Interviewer: What is the target, and where is the site?

Designer: It is bS20, a protein of the bacterial small ribosomal subunit. The site is mostly helical, with hydrophobic patches among lysines and arginines. All structures and binding effects here are computed, not measured.

Interviewer: The target sequence is: MPRIKSQIARLKTNQRDNVVNKTRKSQLKTAIKKFEAVLATNNKDEILKATKQVESVIDSTARTGTIHRNKASRTKSRIQKQINKIMGAK

The starting nanobody is: EVQLVESGGGVVQPGRSLRLSCAASGFIISLYRMHWVRQAPGKGLEWIGNIKDGGTTDYNPSLKSLVTISRDDSTNTLYLQMNSLRAEDTAIYYCARDNDPFNEDEDFDPDGVSWGKGTLVTVSS

Modelled complex:
């Protein structure tokens, strides 16, 4: 059962994280945030560029084992669904 | 900018059902773990449950039989269905987004989430 963390419990959880994993996950989180910001512009050309960029980072992160391939595939599928919605494609 | 706006709260009679909505903007809801949390008057936060990016849900065991969490990816909206409401279910209900879409920690961290504004549910006998 999930519990509401105390500050002490959160500090212990952070100490378990791998430094290399943190760096690669942070790069991926940044790429996702950038993509989400570009989506808000509704600029189709910029959205297509941002899609290629974020998918490249997702694939790279999965190749190094930082995230599971199933997570990478789900993330790309969700992004593609958003692109299809914005572009009017199926 | 991440925004979470809950709606659907109000006054309901005991025994009734209520569906709360959380409209998300500024992010793709299906990439993140999303939570429902409530706070009864004068009490601390009580975690209700979550839905993970893959669609799997987990619930507070004391509430599991009364609540259902769902998500509509096409409208970027999170839902909480509550059944057989009781006076003790009176609370402000919040949706929350886990800020780290890759967080594997199962515990809810109130400092690691983006909070909605809350919606008040009053169950009046």
């Amino acid at each position: 059962m999930p519990r509401i963390k105390s500050q002490i419990a959160r500090l212990k959880t952070n100490q378990r994280d791998n430094v290399v994993n943190k760096t690669r996950k942070s790069q991926l989180k940044t790429a996702i945030k950038k993509f989400e910001a570009v989506l808000a512009t509704n600029n189709k050309d910029e959205i297509l560029k941002a899609t290629k960029q974020v998918e490249s980072v997702i694939d790279s992160t999965a190749r190094t084992g930082t995230i599971h391939r199933n997570k990478a595939s789900r993330t790309k599928s969700r992004i593609q669904k958003q692109i299809n919605k914005i572009m009017g494609a199926k | 900018e991440v925004q979470l706006v809950e709606s659907g709260g109000g006054v309901v009679q005991p025994g009734r059902s209520l569906r709360l909505s959380c409209a998300a903007s500024g992010f793709i809801i299906s990439l993140y773990r999303m939570h429902w949390v409530r706070q009864a008057p004068g009490k601390g936060l009580e975690w209700i449950g979550n839905i993970k990016d893959g669609g799997t849900t987990d619930y507070n065991p004391s509430l599991k039989s009364l609540v259902t969490i769902s998500r509509d990816d096409s409208t970027n909206t999170l839902y909480l269905q509550m059944n057989s409401l009781r006076a003790e279910d009176t609370a402000i209900y919040y949706c929350a987004r886990d800020n780290d879409p890759f967080n594997e920690d199962e515990d809810f961290d109130p400092d690691g989430v983006s909070w909605g504004k809350g919606t008040l549910v009053t169950v009046s006998s």

How do they meet?

Designer: Numbering each chain sequentially, the binder's CDR1 lies against target Glu36, Leu39, Thr75 and Arg78. CDR2 faces target Lys71 and Arg74, while CDR3 reaches the area around target Lys29 and the N-terminal tail.

Interviewer: Does S30M/D53G improve or worsen predicted binding?

Designer: It worsens it greatly. Binder Ser30 originally rests against target Arg78, and binder Asp53 forms salt bridges with target Lys71 and Arg74. The variant cannot be placed reliably, so lost charge pairing is only a plausible cause.

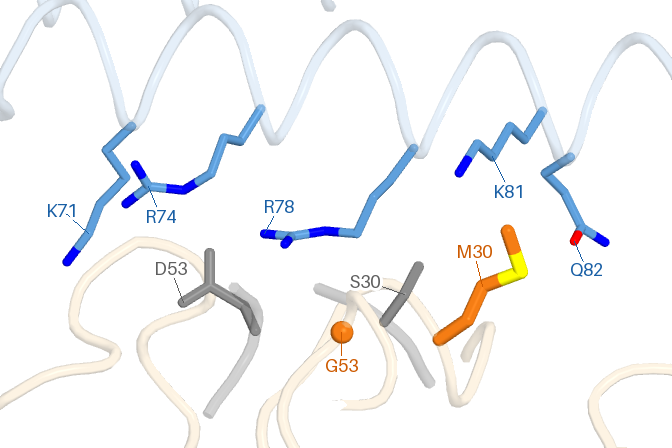
S30M/D53G near target Lys71, Arg74 and Arg78, with old side chains gray, new ones orange and target residues blue. The close-ups each come from a single predicted structure, whose polar contacts are dashed; the description keeps to bonds found in a majority of the models.

Interviewer: Is binding better after D105N, or not?

Designer: Not better; it is predicted to be about unchanged. This CDR3 residue loses its salt bridge to target Lys5, suggesting that link to the tail contributes little. The starting design remains the incumbent.

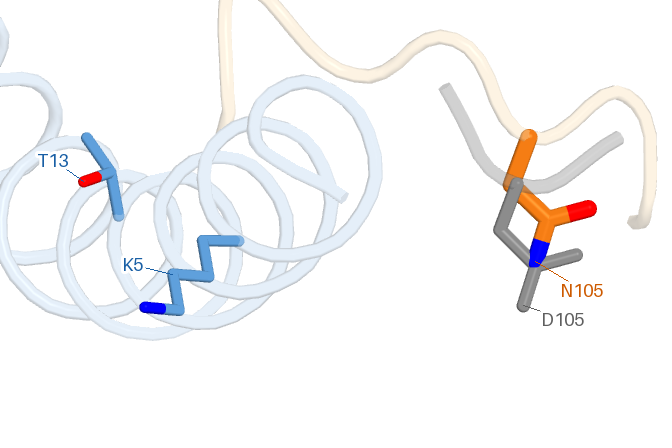
D105N near target Lys5 and Thr13.

Interviewer: With D53Y, does the binder become less sticky?

Designer: Yes, far less in the prediction, with no dependable binding geometry. Here the Asp53 substitution stands alone. A bulky, neutral ring cannot replace its salt bridges to target Lys71 and Arg74, which probably explains the loss.

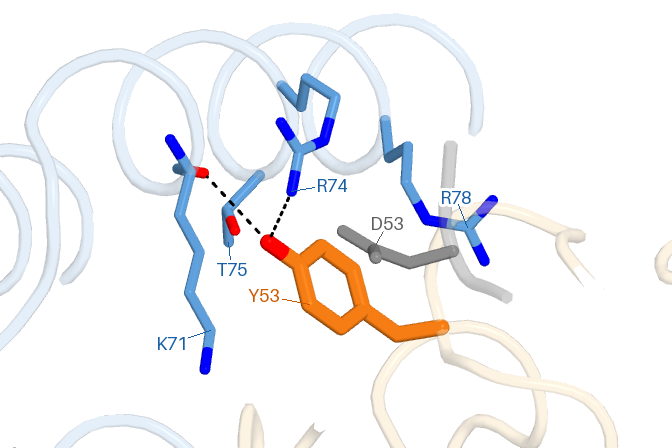
D53Y near target Lys71, Arg74 and Arg78.

Interviewer: Would G54D bind less well than the incumbent?

Designer: No, it is expected to bind better, and it is carried forward. This CDR2 glycine only grazes target Arg74 and Arg78, whereas aspartate settles against Arg74. Added contact and negative charge probably suit this basic patch, although no salt bridge appears.

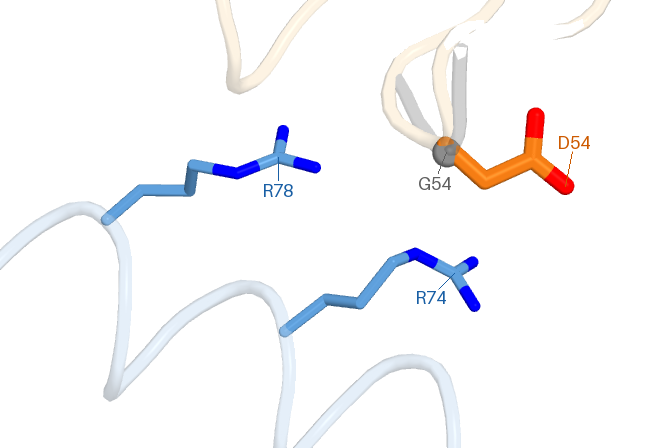
G54D near target Arg74 and Arg78.

Interviewer: Would you expect I28N/D58N to loosen the binder's hold?

Designer: Yes, the modelled hold loosens sharply. In CDR1, Ile28 nestles against target Phe35, Glu36, Leu39 and Gln82; asparagine retains only Gln82, with a hydrogen bond. Binder position 58 makes no lasting contact either way, so lost hydrophobic packing is the likelier cause.

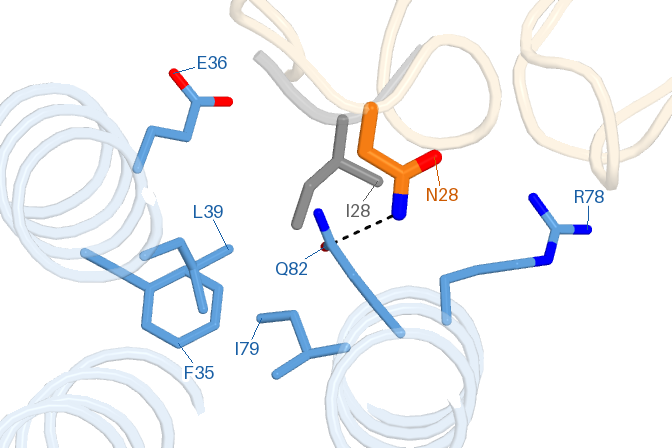
I28N near target Phe35, Glu36, Leu39 and Gln82.

Interviewer: Which direction does affinity move with D58N/G112S?

Designer: Predicted affinity stays about level, and the incumbent stands. Neither position, in CDR2 and CDR3 respectively, engages the target consistently before or after. That strengthens the case against I28N in the previous variant.

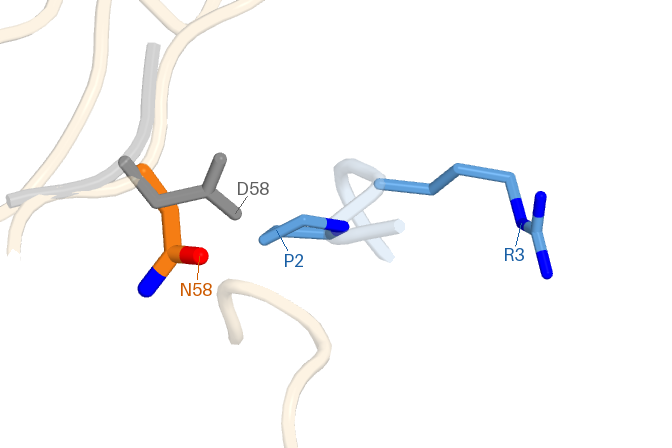
D58N with target Pro2 and Arg3.

Interviewer: Can you tell me whether I28Y/D107E improves or worsens binding?

Designer: It worsens predicted binding severely, leaving no trustworthy pose. Tyrosine may be too large for the isoleucine's place beside target Phe35 and Leu39. In CDR3, Asp107 only skims target Arg3 and Lys5, though its substitution could contribute.

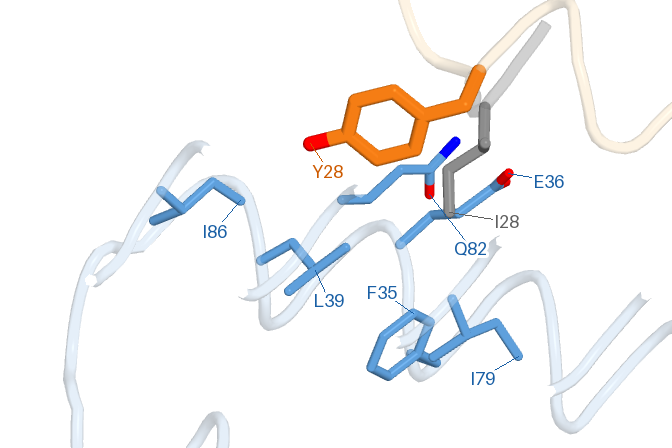
I28Y near target Phe35, Leu39 and Gln82.

Interviewer: Is binding better after I28S/D107M?

Designer: No, it is computed to be far worse, and again the placement is uncertain. Small, polar serine probably cannot cover the hydrophobic patch beneath binder Ile28, but its effect cannot be separated from the methionine's.

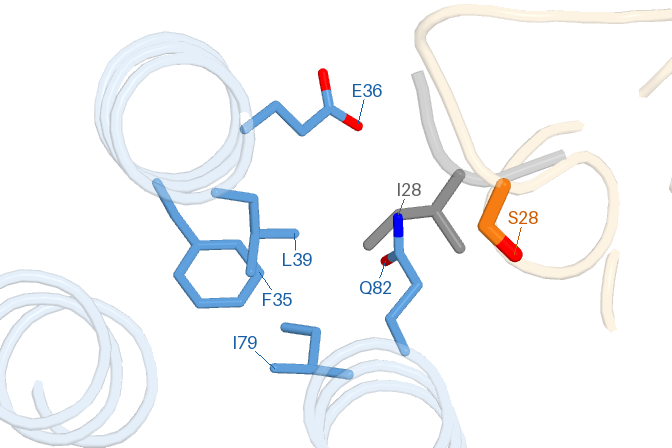
I28S near target Phe35, Leu39 and Gln82.

Interviewer: Does L31T/D58K make the binder less sticky?

Designer: Yes, much less by prediction. In CDR1, Leu31 leans on target Thr75 and Arg78, and the variant finds no convincing arrangement. Shorter, more polar threonine may sacrifice that packing, while lysine adds positive charge against an already basic target. Either could matter.

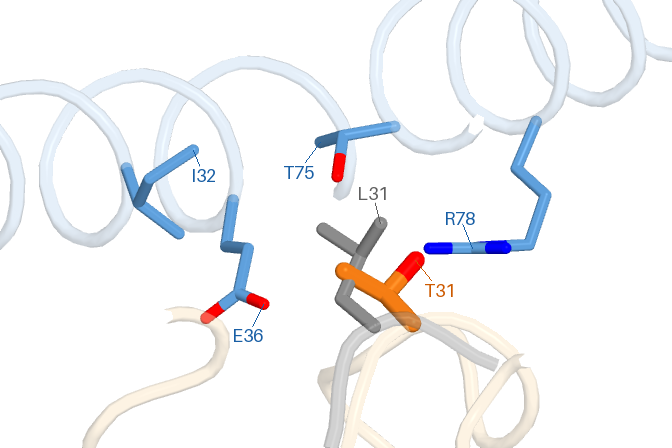
L31T near target Ile32, Thr75 and Arg78.

Interviewer: Would P101A/E104S bind less well than the incumbent?

Designer: Yes, far less well, as modelled. In CDR3, alanine keeps the proline's backbone hydrogen bond to target Lys71 but loses its contact with target Lys29, gaining nothing in exchange. Binder position 104 has no stable partner either way, though removing its negative charge might also hurt.

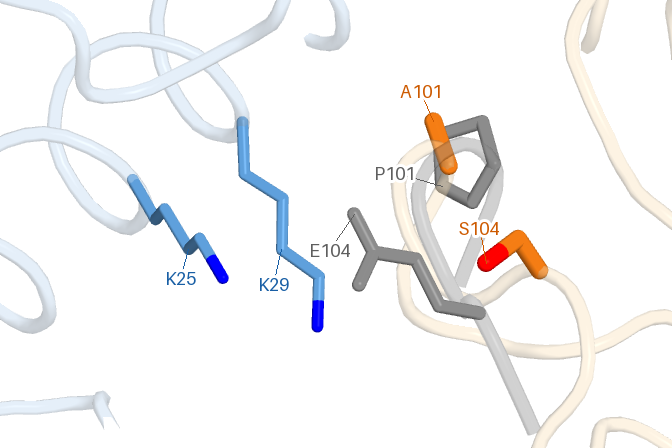
P101A/E104S near target Lys25 and Lys29.

Interviewer: Would you expect F27N to loosen the hold?

Designer: Yes, the predicted hold is much weaker. Both residues merely brush target Glu36, so direct contacts do not explain it. Neighbouring binder Ile28 loses contact with target Phe35, hinting that phenylalanine supports the shape of CDR1.

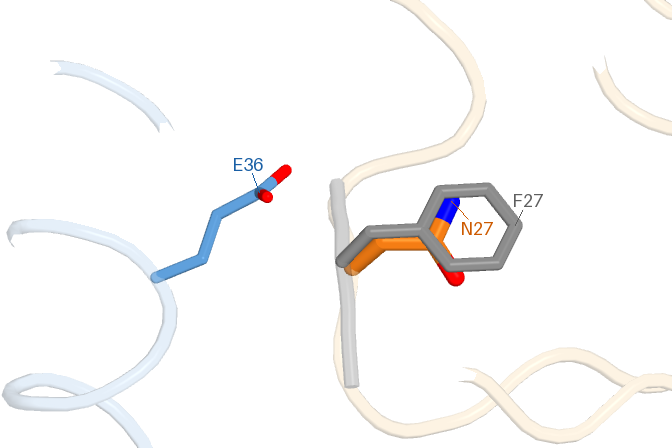
F27N near target Glu36.

Interviewer: Which way does affinity move with P101Y/F102L?

Designer: Upward in the prediction, making this the incumbent. Binder Tyr101 gives up the proline's contact with target Lys29 but lies against Leu28, Ile32, Lys71 and Thr75, keeping the backbone bond to Lys71 and adding a hydrogen bond to Thr75. Binder Leu102 retains target Leu28, Lys29 and Ile67, trading Ile32 and Lys71 for Lys25. The tyrosine ring seems to take over surface the phenylalanine vacates, while adding a polar anchor.

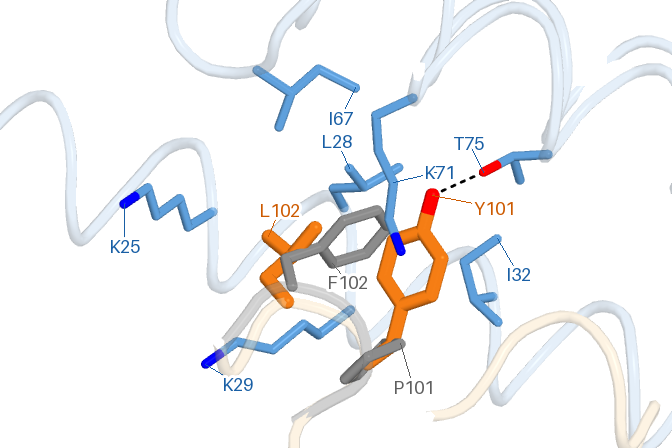
P101Y/F102L near target Lys25, Leu28, Lys29, Ile32, Lys71 and Thr75.

Interviewer: Does L102F/E106D improve or worsen binding?

Designer: It worsens computed binding. Phenylalanine meets the same target residues as leucine, and binder position 106 hardly reaches target Pro2 either way. Elsewhere, binder Asp53 and Asp100 lose packing against target Lys71 and Lys29 respectively, although binder Glu104 gains a salt bridge to target Lys25. Adjacent rings may crowd CDR3, but E106D could share the blame.

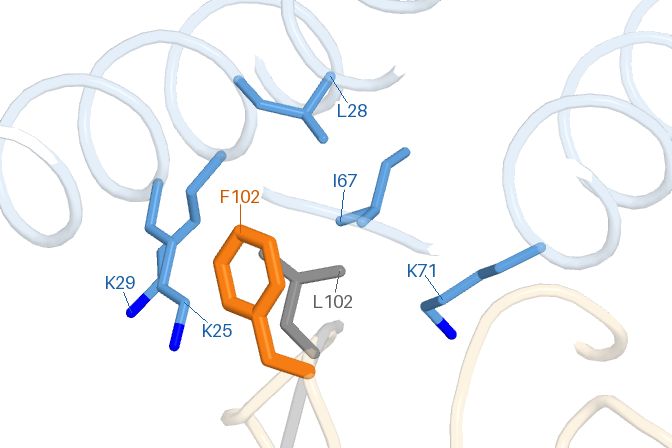
L102F near target Lys25, Leu28, Lys29 and Ile67.

Interviewer: Is binding better after S30G/L31I, or not?

Designer: Better, yes, by prediction, and both substitutions are kept. Binder Gly30 loses serine's packing against target Arg78 but preserves the backbone hydrogen bond. Binder Ile31 keeps target Thr75 and Arg78 and adds Ile32, perhaps because its branching fits better.

The binder also shifts. Its Asp73 gains a salt bridge to target Arg78, its Tyr101 trades target Leu28 for Lys29, and its Leu102 reaches target Lys71, while its Asp53 and Asp100 lose some packing. Neither substitution can be credited alone.

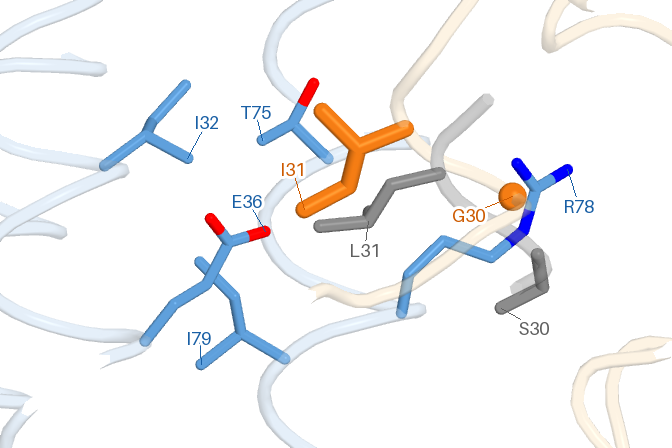
S30G/L31I near target Ile32, Thr75 and Arg78.

Interviewer: With Y32R/P110R, does the binder become less sticky?

Designer: Yes, it is expected to be less sticky. In CDR1, arginine replaces tyrosine's hydrogen bond and packing at target Glu36 with a salt bridge. In CDR3, position 110 loses its faint contact with target Ser6. The pose moves, breaking binder Ile28's backbone bond to target Glu36 and binder Glu104's salt bridge to target Lys71. Extra positive charge may cost more than the new pairing returns.

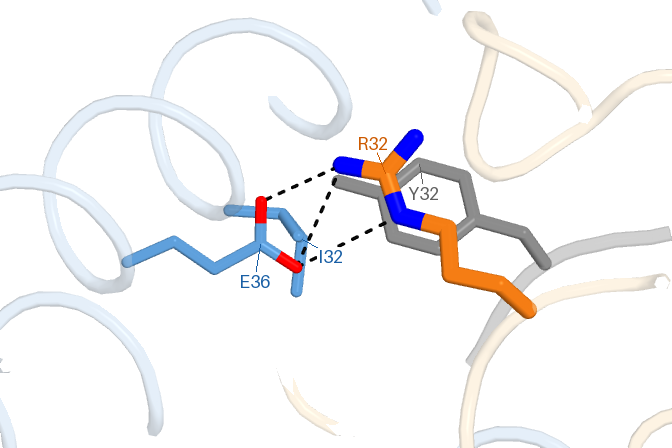
Y32R near target Ile32 and Glu36.

Interviewer: Would I28L/D53Y bind less well than the incumbent?

Designer: Yes, predicted binding is far weaker, with no reliable pose. The incumbent's Ile28 touches target Leu39, Ile79 and Gln82, and its Asp53 pairs with target Lys71 and Arg74. Since D53Y is damaging alone, this says little about leucine.

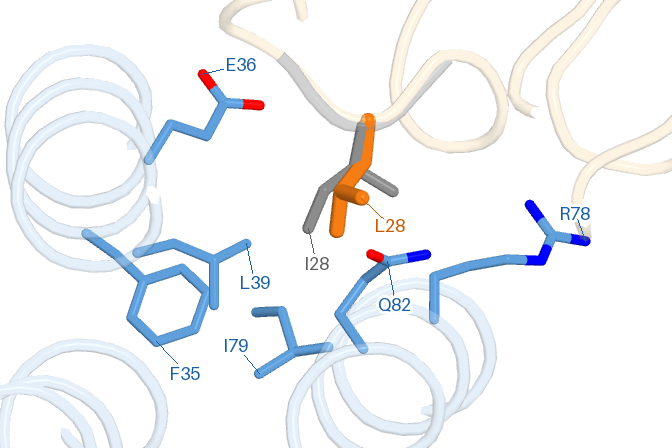
I28L laid onto the incumbent's pose, near target Leu39, Ile79 and Gln82.

Interviewer: Which design comes out best overall?

Designer: The one carrying S30G/L31I/G54D/P101Y/F102L. It is predicted to bind far better than the start, with a confidently modelled interface.

Its sequence is: EVQLVESGGGVVQPGRSLRLSCAASGFIIGIYRMHWVRQAPGKGLEWIGNIKDDGTTDYNPSLKSLVTISRDDSTNTLYLQMNSLRAEDTAIYYCARDNDYLNEDEDFDPDGVSWGKGTLVTVSS

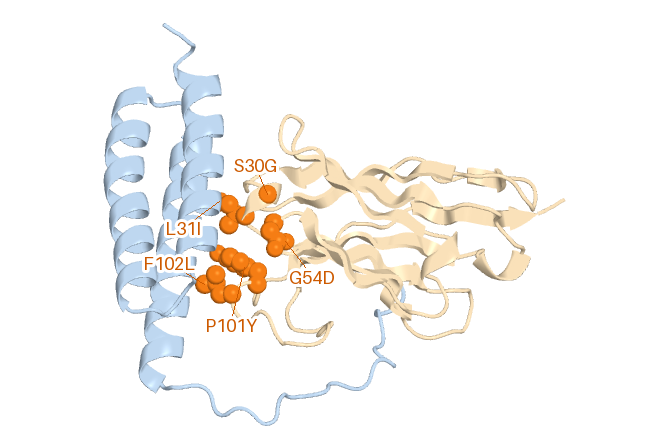
The final complex, with the target pale blue, the binder pale orange and side chains that differ from the start as orange spheres.

Interviewer: What does this target want from a binder?

Designer: The predictions favor well-fitted hydrophobic contacts flanked by acidic side chains. In CDR1, that means Ile28 against target Leu39 and Ile79, Ile31 against target Ile32 and Thr75, and Tyr32 hydrogen-bonded to target Glu36. Glycine suffices for the backbone bond at binder position 30, while Phe27 probably braces the loop.

In CDR2, they favor Asp53 pairing with target Lys71 and Arg74, with Asp54 alongside. In CDR3, they favor aromatic Tyr101 together with aliphatic Leu102 around target Leu28 and Lys29. Binder Asp73, Asp100 and Glu104 add salt bridges to target Arg78, Lys29 and Lys71 respectively.

The clearest things to avoid are losing the binder's Asp53 or Phe27. Paired substitutions also argue, less directly, against polar or bulky aromatic residues at binder position 28, smaller side chains at 31 and 101, and added positive charge.